Mutations in a minibinder against a Sporolactobacillus STAS domain

The target is a STAS domain-containing protein from Sporolactobacillus.

Target sequence: MGKYSVSTSGNDINVVCEGVFTMEDAAGYVEEFKIAAAKVNPATAHLMLDGSGLRVSSQEMVGMLTNIITMYKEMGFNDITMNLGKSAVLNMQIKRLAKEAGLTQFKLI

Starting binder sequence: SLSEDDIYLVEEIVEYFRQNGMSVEEIRELVGEDKLSEEDRKEAERILKSGDSEALRRFLLSVLANN

A model of the two together, with the target as the first chain:
């Protein structure tokens, strides 16, 4: 069972995702994220995603994050920081995806 | 010498290679640009083309152990 929380603080959005994410969990997250995104200016917002607690395979993680990064870019976010844990391989793959999406202020911590 | 983090990294790289293949440049990014000599790069290229994931494991352990 996946868990997610989306909160806003001023023009910042903070996301925490953990556990085993299903398609239903992903859909619920997207709906909640859209509500939060309506409260900020994406062009100047800082978006933080803490996914260090996610318990999915690296392959599933890459697929889910590809979709999420695409959504963030399409909504106009650019200043994005993610914590995906210690997997160097996953971090390499996601850094590459963010660059391919054109995100110029994407950071992994 | 080999740290726990080094061993974990090697296992991740080997699994990635088995599922996706990989390039020498990806190895350089993952282990550190200064960890592969010119000879290491040539050996890595040969191993990656062979598809031999156990050879890759041994190679990476050797590279990281020498640092």
């Amino acid at each position: 069972m996946g868990k997610y929380s989306v909160s806003t603080s001023g023009n910042d959005i903070n996301v925490v995702c953990e556990g085993v994410f299903t398609m239903e969990d992903a859909a619920g997250y997207v709906e909640e994220f859209k509500i939060a995104a309506a409260k900020v200016n994406p062009a100047t917002a800082h978006l933080m995603l803490d996914g260090s607690g996610l318990r999915v395979s690296s392959q599933e993680m890459v697929g889910m994050l590809t979709n999420i990064i695409t959504m963030y870019k399409e909504m106009g976010f650019n200043d994005i920081t993610m914590n995906l844990g210690k997997s160097a391989v996953l971090n390499m793959q996601i850094k590459r995806l963010a660059k391919e999406a054109g995100l110029t202020q994407f950071k992994l911590i | 010498s080999l740290s726990e983090d080094d061993i974990y990294l090697v296992e991740e790289i080997v699994e990635y290679f088995r599922q996706n293949g990989m390039s020498v440049e990806e190895i350089r990014e993952l282990v550190g640009e200064d960890k592969l000599s010119e000879e290491d790069r040539k050996e890595a290229e040969r191993i990656l083309k062979s598809g031999d994931s156990e050879a890759l494991r041994r190679f990476l352990l050797s590279v990281l152990a020498n640092n």

All structures and binding effects described here are computed predictions, not measurements.

The first variant, p.Glu29Asp in the binder's second helix, is a poorer predicted binder than the starting design. Glu29 lies against target Met92 and forms a salt bridge with target Arg96, whereas Asp29 holds no lasting contact. The charge is unchanged, so the side chain, shorter by one methylene, probably lacks the reach.

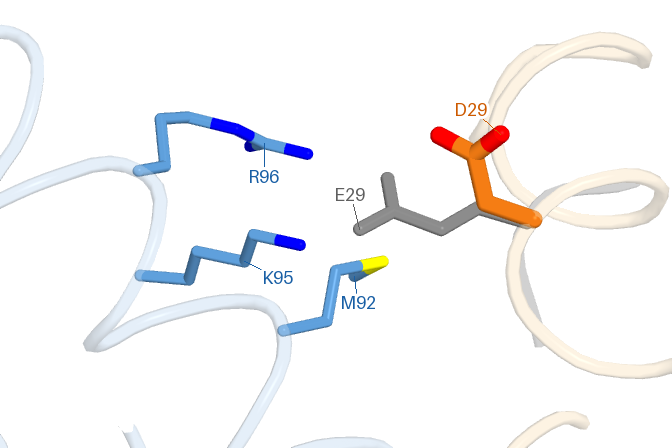
The p.Glu29Asp site with target Met92, Lys95 and Arg96; in the close-ups, the old side chain is gray, the new one orange and target residues blue. Dashes in these pictures mark polar contacts in a single prediction; the text counts only contacts that most of the models share.

With p.Glu29Gln, predicted affinity falls. Glutamine keeps the length of glutamate but has no charge, so the salt bridge to target Arg96 disappears, and it only grazes target Met92. In this binding arrangement, position 29 seems to need length and negative charge together. The starting design remains the parent sequence, on which the next mutation is made.

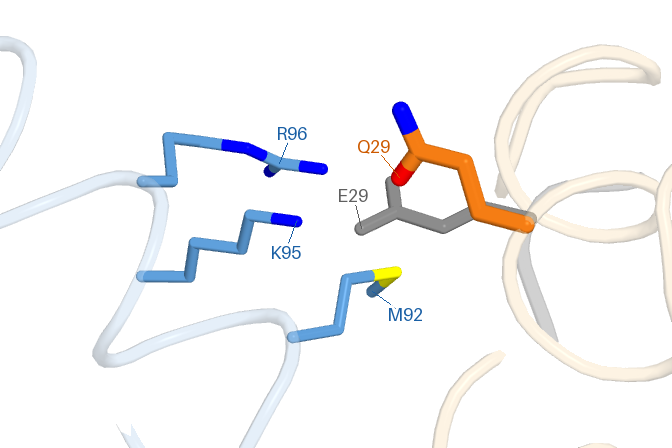
The p.Glu29Gln site with target Met92, Lys95 and Arg96.

The mutation p.Glu26Trp, also in the second helix, makes the modelled interaction much weaker. Glu26 touches target Met92 and Arg96 and pairs with the charge of the latter. Trp26 rests against target Gln93 and Arg96 but cannot form a salt bridge, and both it and binder Tyr16 are out of contact with Met92. The large ring apparently does not repay these losses.

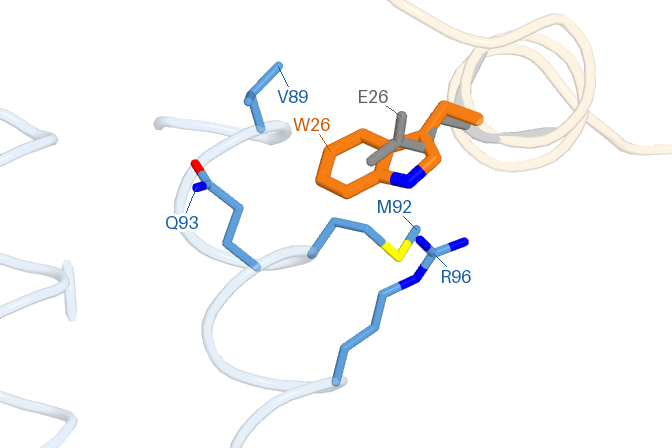
The p.Glu26Trp site with target Val89, Met92, Gln93 and Arg96.

In the binder's first helix, p.Glu12Gln causes the modelled interface to deteriorate sharply. Glu12 lies against target Ser87 and Val89 and hydrogen-bonds to Ser87 and the backbone of Ala88, where a target loop runs into a helix. The variant cannot be placed reliably on the target. A neutral amide is a weaker hydrogen-bond acceptor than a carboxylate and may be unable to hold this site.

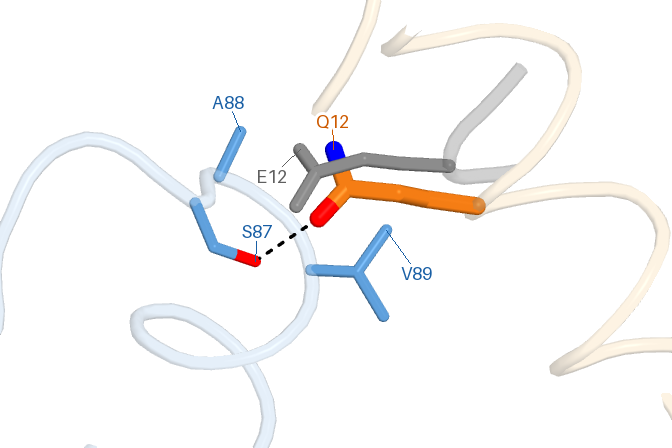
The p.Glu12Gln site with target Ser87, Ala88 and Val89.

The charge reversal p.Glu12Lys gives a far poorer predicted binder, again without a dependable binding position. Lysine cannot accept the hydrogen bonds that glutamate does, and it plausibly offers nothing suitable in exchange.

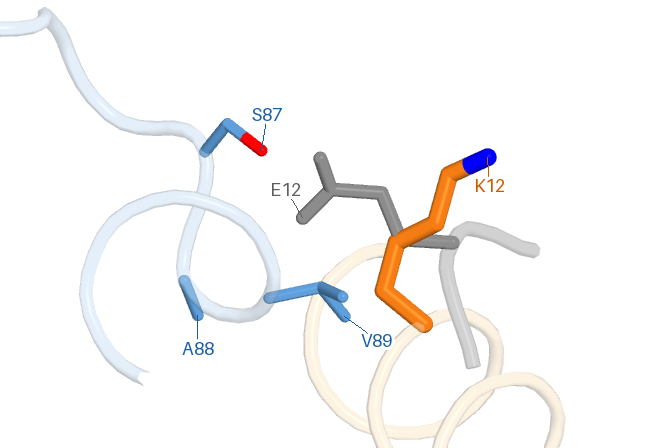
The p.Glu12Lys site with target Ser87, Ala88 and Val89.

With p.Glu12Met, the modelled interface improves. The binder shifts on the target, and in place of the hydrogen bonds to Ser87 and Ala88, Met12 nestles among target Ser58, Met61, Val89 and Leu90. Binder Tyr8 now meets target Arg55 and hydrogen-bonds to the backbone of Val56, while binder Glu15 reaches target Ser58. Binder Glu26 and Glu29 both give up their salt bridges to target Arg96. A flexible, nonpolar side chain suits this largely hydrophobic patch, and the new contacts appear to outweigh the lost ones. This variant becomes the parent sequence.

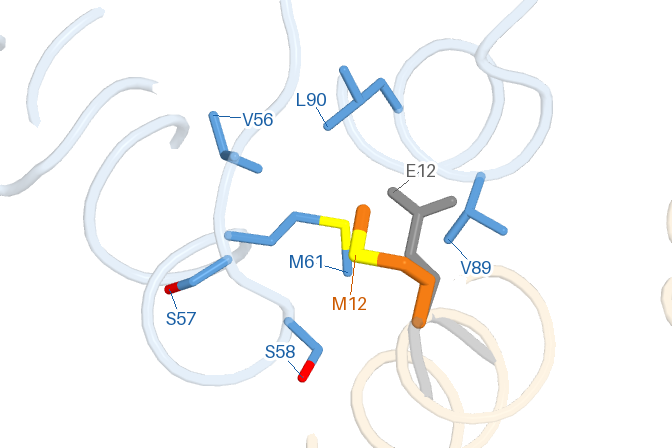
The p.Glu12Met site, with the old binder laid onto the new pose, and target Val56, Ser57, Ser58, Met61, Val89 and Leu90.

Predicted affinity falls steeply with p.Tyr16Leu, one helical turn further along. Tyr16 spreads across target Val89, Met92 and Gln93 and hydrogen-bonds to Arg96; Leu16 keeps only Gln93. Binder Asn20 also loses touch with target Arg96, although binder Glu26 regains its salt bridge there. Leucine probably falls short because it has neither the broad ring nor the hydroxyl.

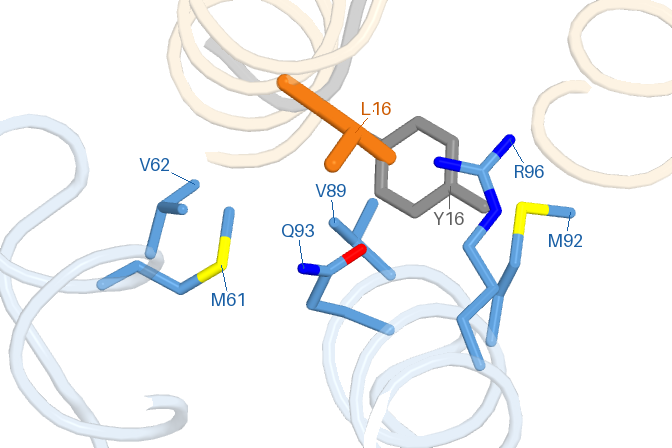
The p.Tyr16Leu site with target Met61, Val62, Val89, Met92, Gln93 and Arg96.

The variant p.Asn20Ile, in the first helix, is a better predicted binder. Asn20 hydrogen-bonds to target Gln93 and touches Arg96, whereas Ile20 leans on target Val62. Binder Tyr16 gains contact with target Met61 and Val62, and binder Glu11 with Ser58, while binder Glu29 leaves Met92. The likely benefit is a wider area of nonpolar contact with the target helix bearing Met61 and Val62. The parent sequence now carries both Met12 and Ile20.

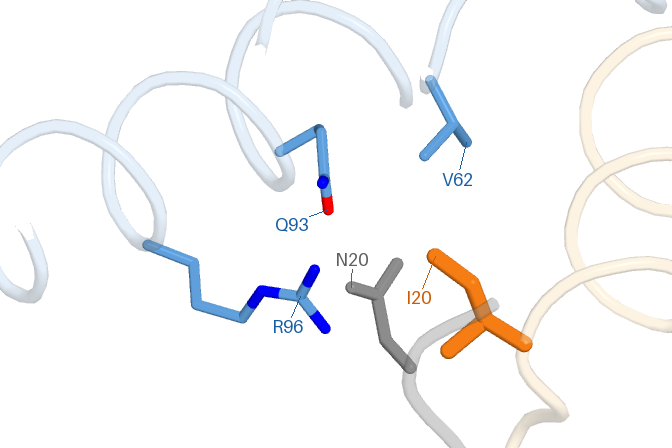
The p.Asn20Ile site with target Val62, Gln93 and Arg96.

Back in the second helix, p.Leu30Phe leaves the modelled interaction far weaker. Leu30 fits against target Ala88, Val89 and Met92, but the variant has no trustworthy placement. Both side chains are hydrophobic, which suggests that the larger, rigid ring is the wrong shape for this spot.

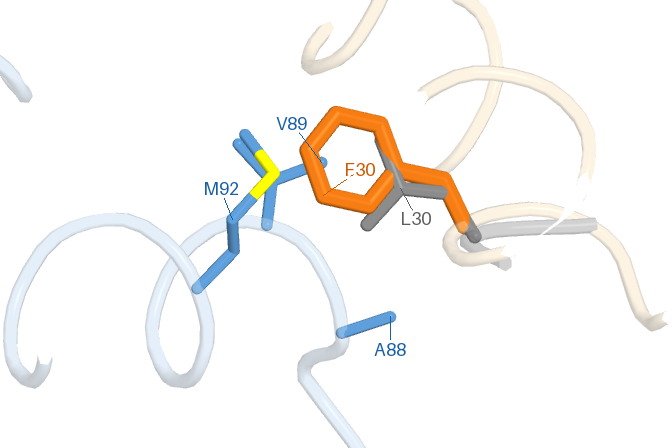
The p.Leu30Phe variant laid onto the earlier design's pose, with target Ala88, Val89 and Met92.

The modelled interface deteriorates severely with p.Tyr16Glu. In the current parent sequence, Tyr16 touches target Met61, Val62, Met92 and Gln93 and hydrogen-bonds to Gln93 and Arg96. With glutamate, the binding position becomes uncertain. Although target Arg96 is close by, a carboxylate is probably a poor replacement for a ring among methionine and valine side chains.

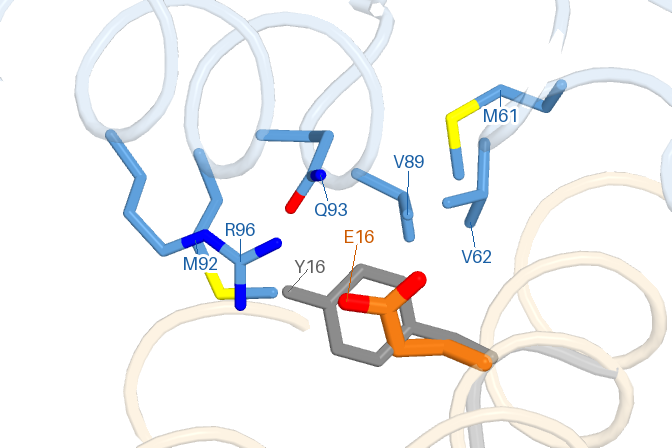
The p.Tyr16Glu variant laid onto the earlier design's pose, with target Met61, Val62, Val89, Met92, Gln93 and Arg96.

Next, p.Met12Trp yields a much poorer predicted binder. The contacts of Met12 with target Ser58, Met61, Val89 and Leu90 give way to a complex that cannot be modelled with confidence. Hydrophobicity alone seems insufficient here: methionine can bend to fit between its neighbours, while an indole ring is bulky and stiff.

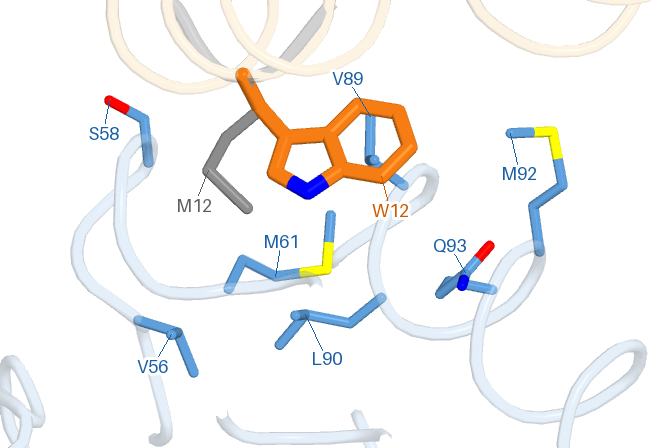
The p.Met12Trp variant laid onto the earlier design's pose, with target Val56, Ser58, Met61, Val89, Leu90, Met92 and Gln93.

Removing one hydroxyl with p.Tyr8Phe, in the first helix, makes predicted affinity fall a long way. Tyr8 lies along target Arg55 and hydrogen-bonds to the backbone of Val56, both in a loop. Phe8 loses that bond and merely brushes Arg55. The salt bridge from binder Asp5 to target Arg55 also goes, as does the contact of binder Met12 with target Leu90. The hydroxyl thus appears to anchor this end of the helix.

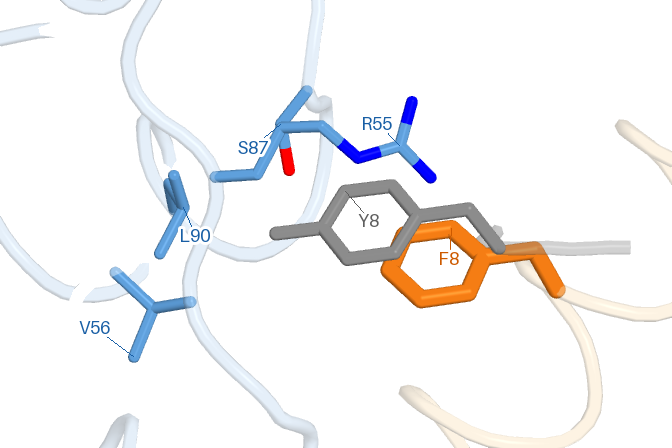
The p.Tyr8Phe site with target Arg55, Val56, Ser87 and Leu90.

With p.Met22Arg, in the loop between the binder's first two helices, the modelled interaction gets much weaker, and no reliable arrangement emerges. Met22 makes only glancing contact with target Met92, too little to explain the result. Repulsion from target Arg96 or disturbance of the binder's own fold is possible.

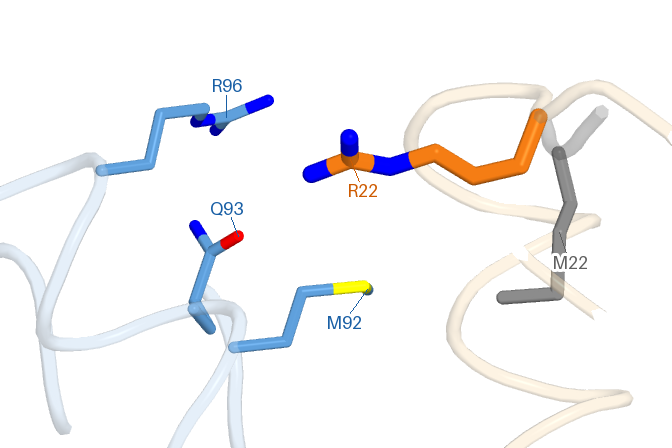
The p.Met22Arg variant laid onto the earlier design's pose, with target Met92, Gln93 and Arg96.

The variant p.Glu26Arg is a far poorer predicted binder. By this stage Glu26 touches only target Met92, so there is no salt bridge to lose, yet the variant finds no well-defined position. Both arginine and the earlier tryptophan add bulk and remove a negative charge near the target's Arg96 helix, and either effect could contribute.

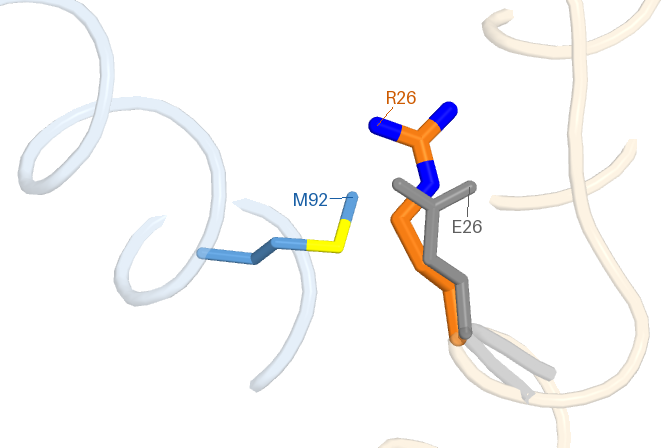
The p.Glu26Arg variant laid onto the earlier design's pose, with target Met92.

Predicted affinity falls sharply with p.Glu15Ile in the first helix. Glu15 rests against target Ser58 and Gln59, while the isoleucine variant cannot be positioned with any certainty. These target residues are polar, so a branched hydrocarbon may suit them less well than a flexible, hydrophilic side chain.

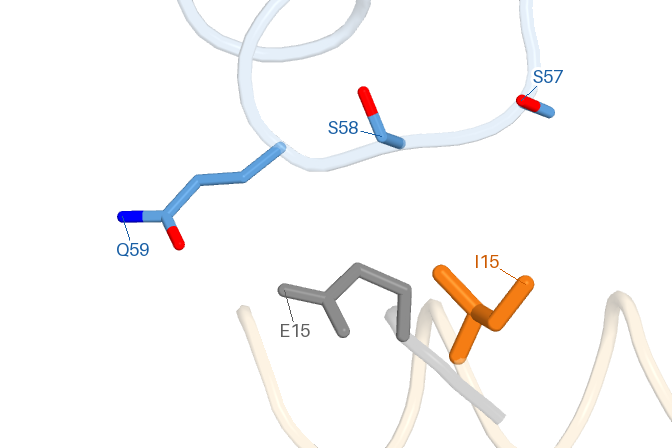
The p.Glu15Ile site with target Ser57, Ser58 and Gln59.

With p.Tyr16Phe, the modelled interface deteriorates greatly. Phe16 touches target Gln93 and Arg96 but lacks tyrosine's hydrogen bonds to them, and no longer reaches Met61, Val62 or Met92. Taken with the leucine and glutamate variants, this suggests that ring and hydroxyl work together, with the hydrogen bonds holding the ring against its nonpolar partners.

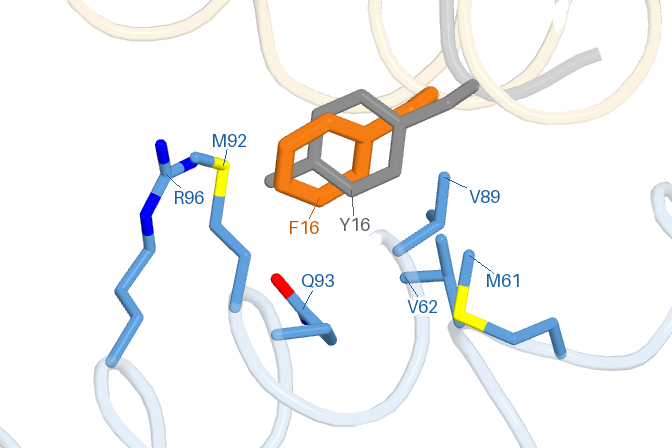
The p.Tyr16Phe site with target Met61, Val62, Val89, Met92, Gln93 and Arg96.

The reversion p.Met12Glu makes the modelled interaction much weaker. The binder shifts, and residue 12 trades target Ser58, Met61 and Leu90 for its original hydrogen bonds to Ser87 and the Ala88 backbone, still touching Val89. Binder Glu29 returns to target Met92, but binder Asp5 and Tyr8 lose their hold on the loop at Arg55 and Val56. Residue 12 therefore seems to select between two binding arrangements, even with Ile20 present.

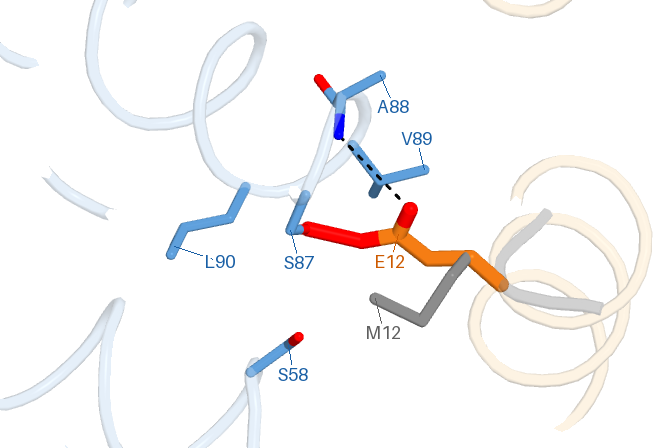
The p.Met12Glu site, with the old binder laid onto the new pose, and target Ser58, Ser87, Ala88, Val89 and Leu90.

The best design overall carries p.Glu12Met and p.Asn20Ile. It is a far better predicted binder than the starting design, and its interface is modelled with confidence.

Final binder sequence: SLSEDDIYLVEMIVEYFRQIGMSVEEIRELVGEDKLSEEDRKEAERILKSGDSEALRRFLLSVLANN

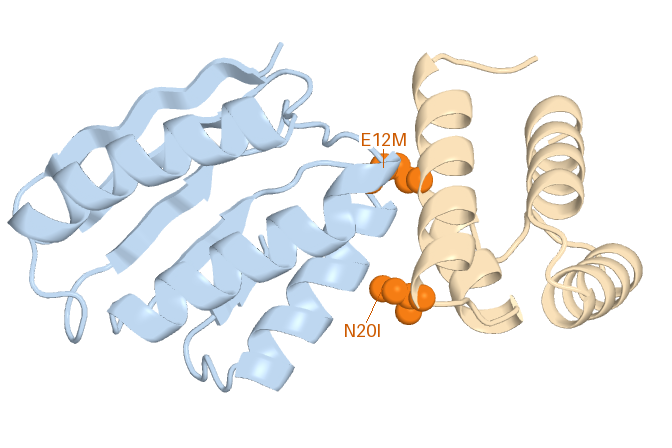
The whole final complex, with the target pale blue, the binder pale orange and the side chains that differ from the start as orange spheres.

Against this target, the predictions favor a binder whose first helix presents a nonpolar core secured by two tyrosines. Position 12 does best with flexible methionine against target Met61, Val89 and Leu90, and position 20 with isoleucine against target Val62. Tyr8 needs its hydroxyl for the target's Val56 backbone, and Tyr16 needs both its ring, for target Met61, Val62 and Met92, and its hydroxyl, for Gln93 and Arg96. From the second helix, Leu30 covers target Ala88, Val89 and Met92, and Glu26 adjoins Met92. The rim is polar, with Glu15 beside target Ser58 and Gln59. Binder Asp5, Glu11 and Gln19, though never varied, add a salt bridge to target Arg55, contact with Ser58 and a hydrogen bond to the Gln59 backbone, respectively. Glu29 matters in the starting arrangement but lies outside the final interface.

The predictions disfavor large rings at binder positions 12, 26 and 30, arginine at 22 or 26, charged or amide side chains at 12, isoleucine at 15, and the loss of either tyrosine hydroxyl. Nonpolar side chains are expected to help where they meet nonpolar target residues and fit the space available.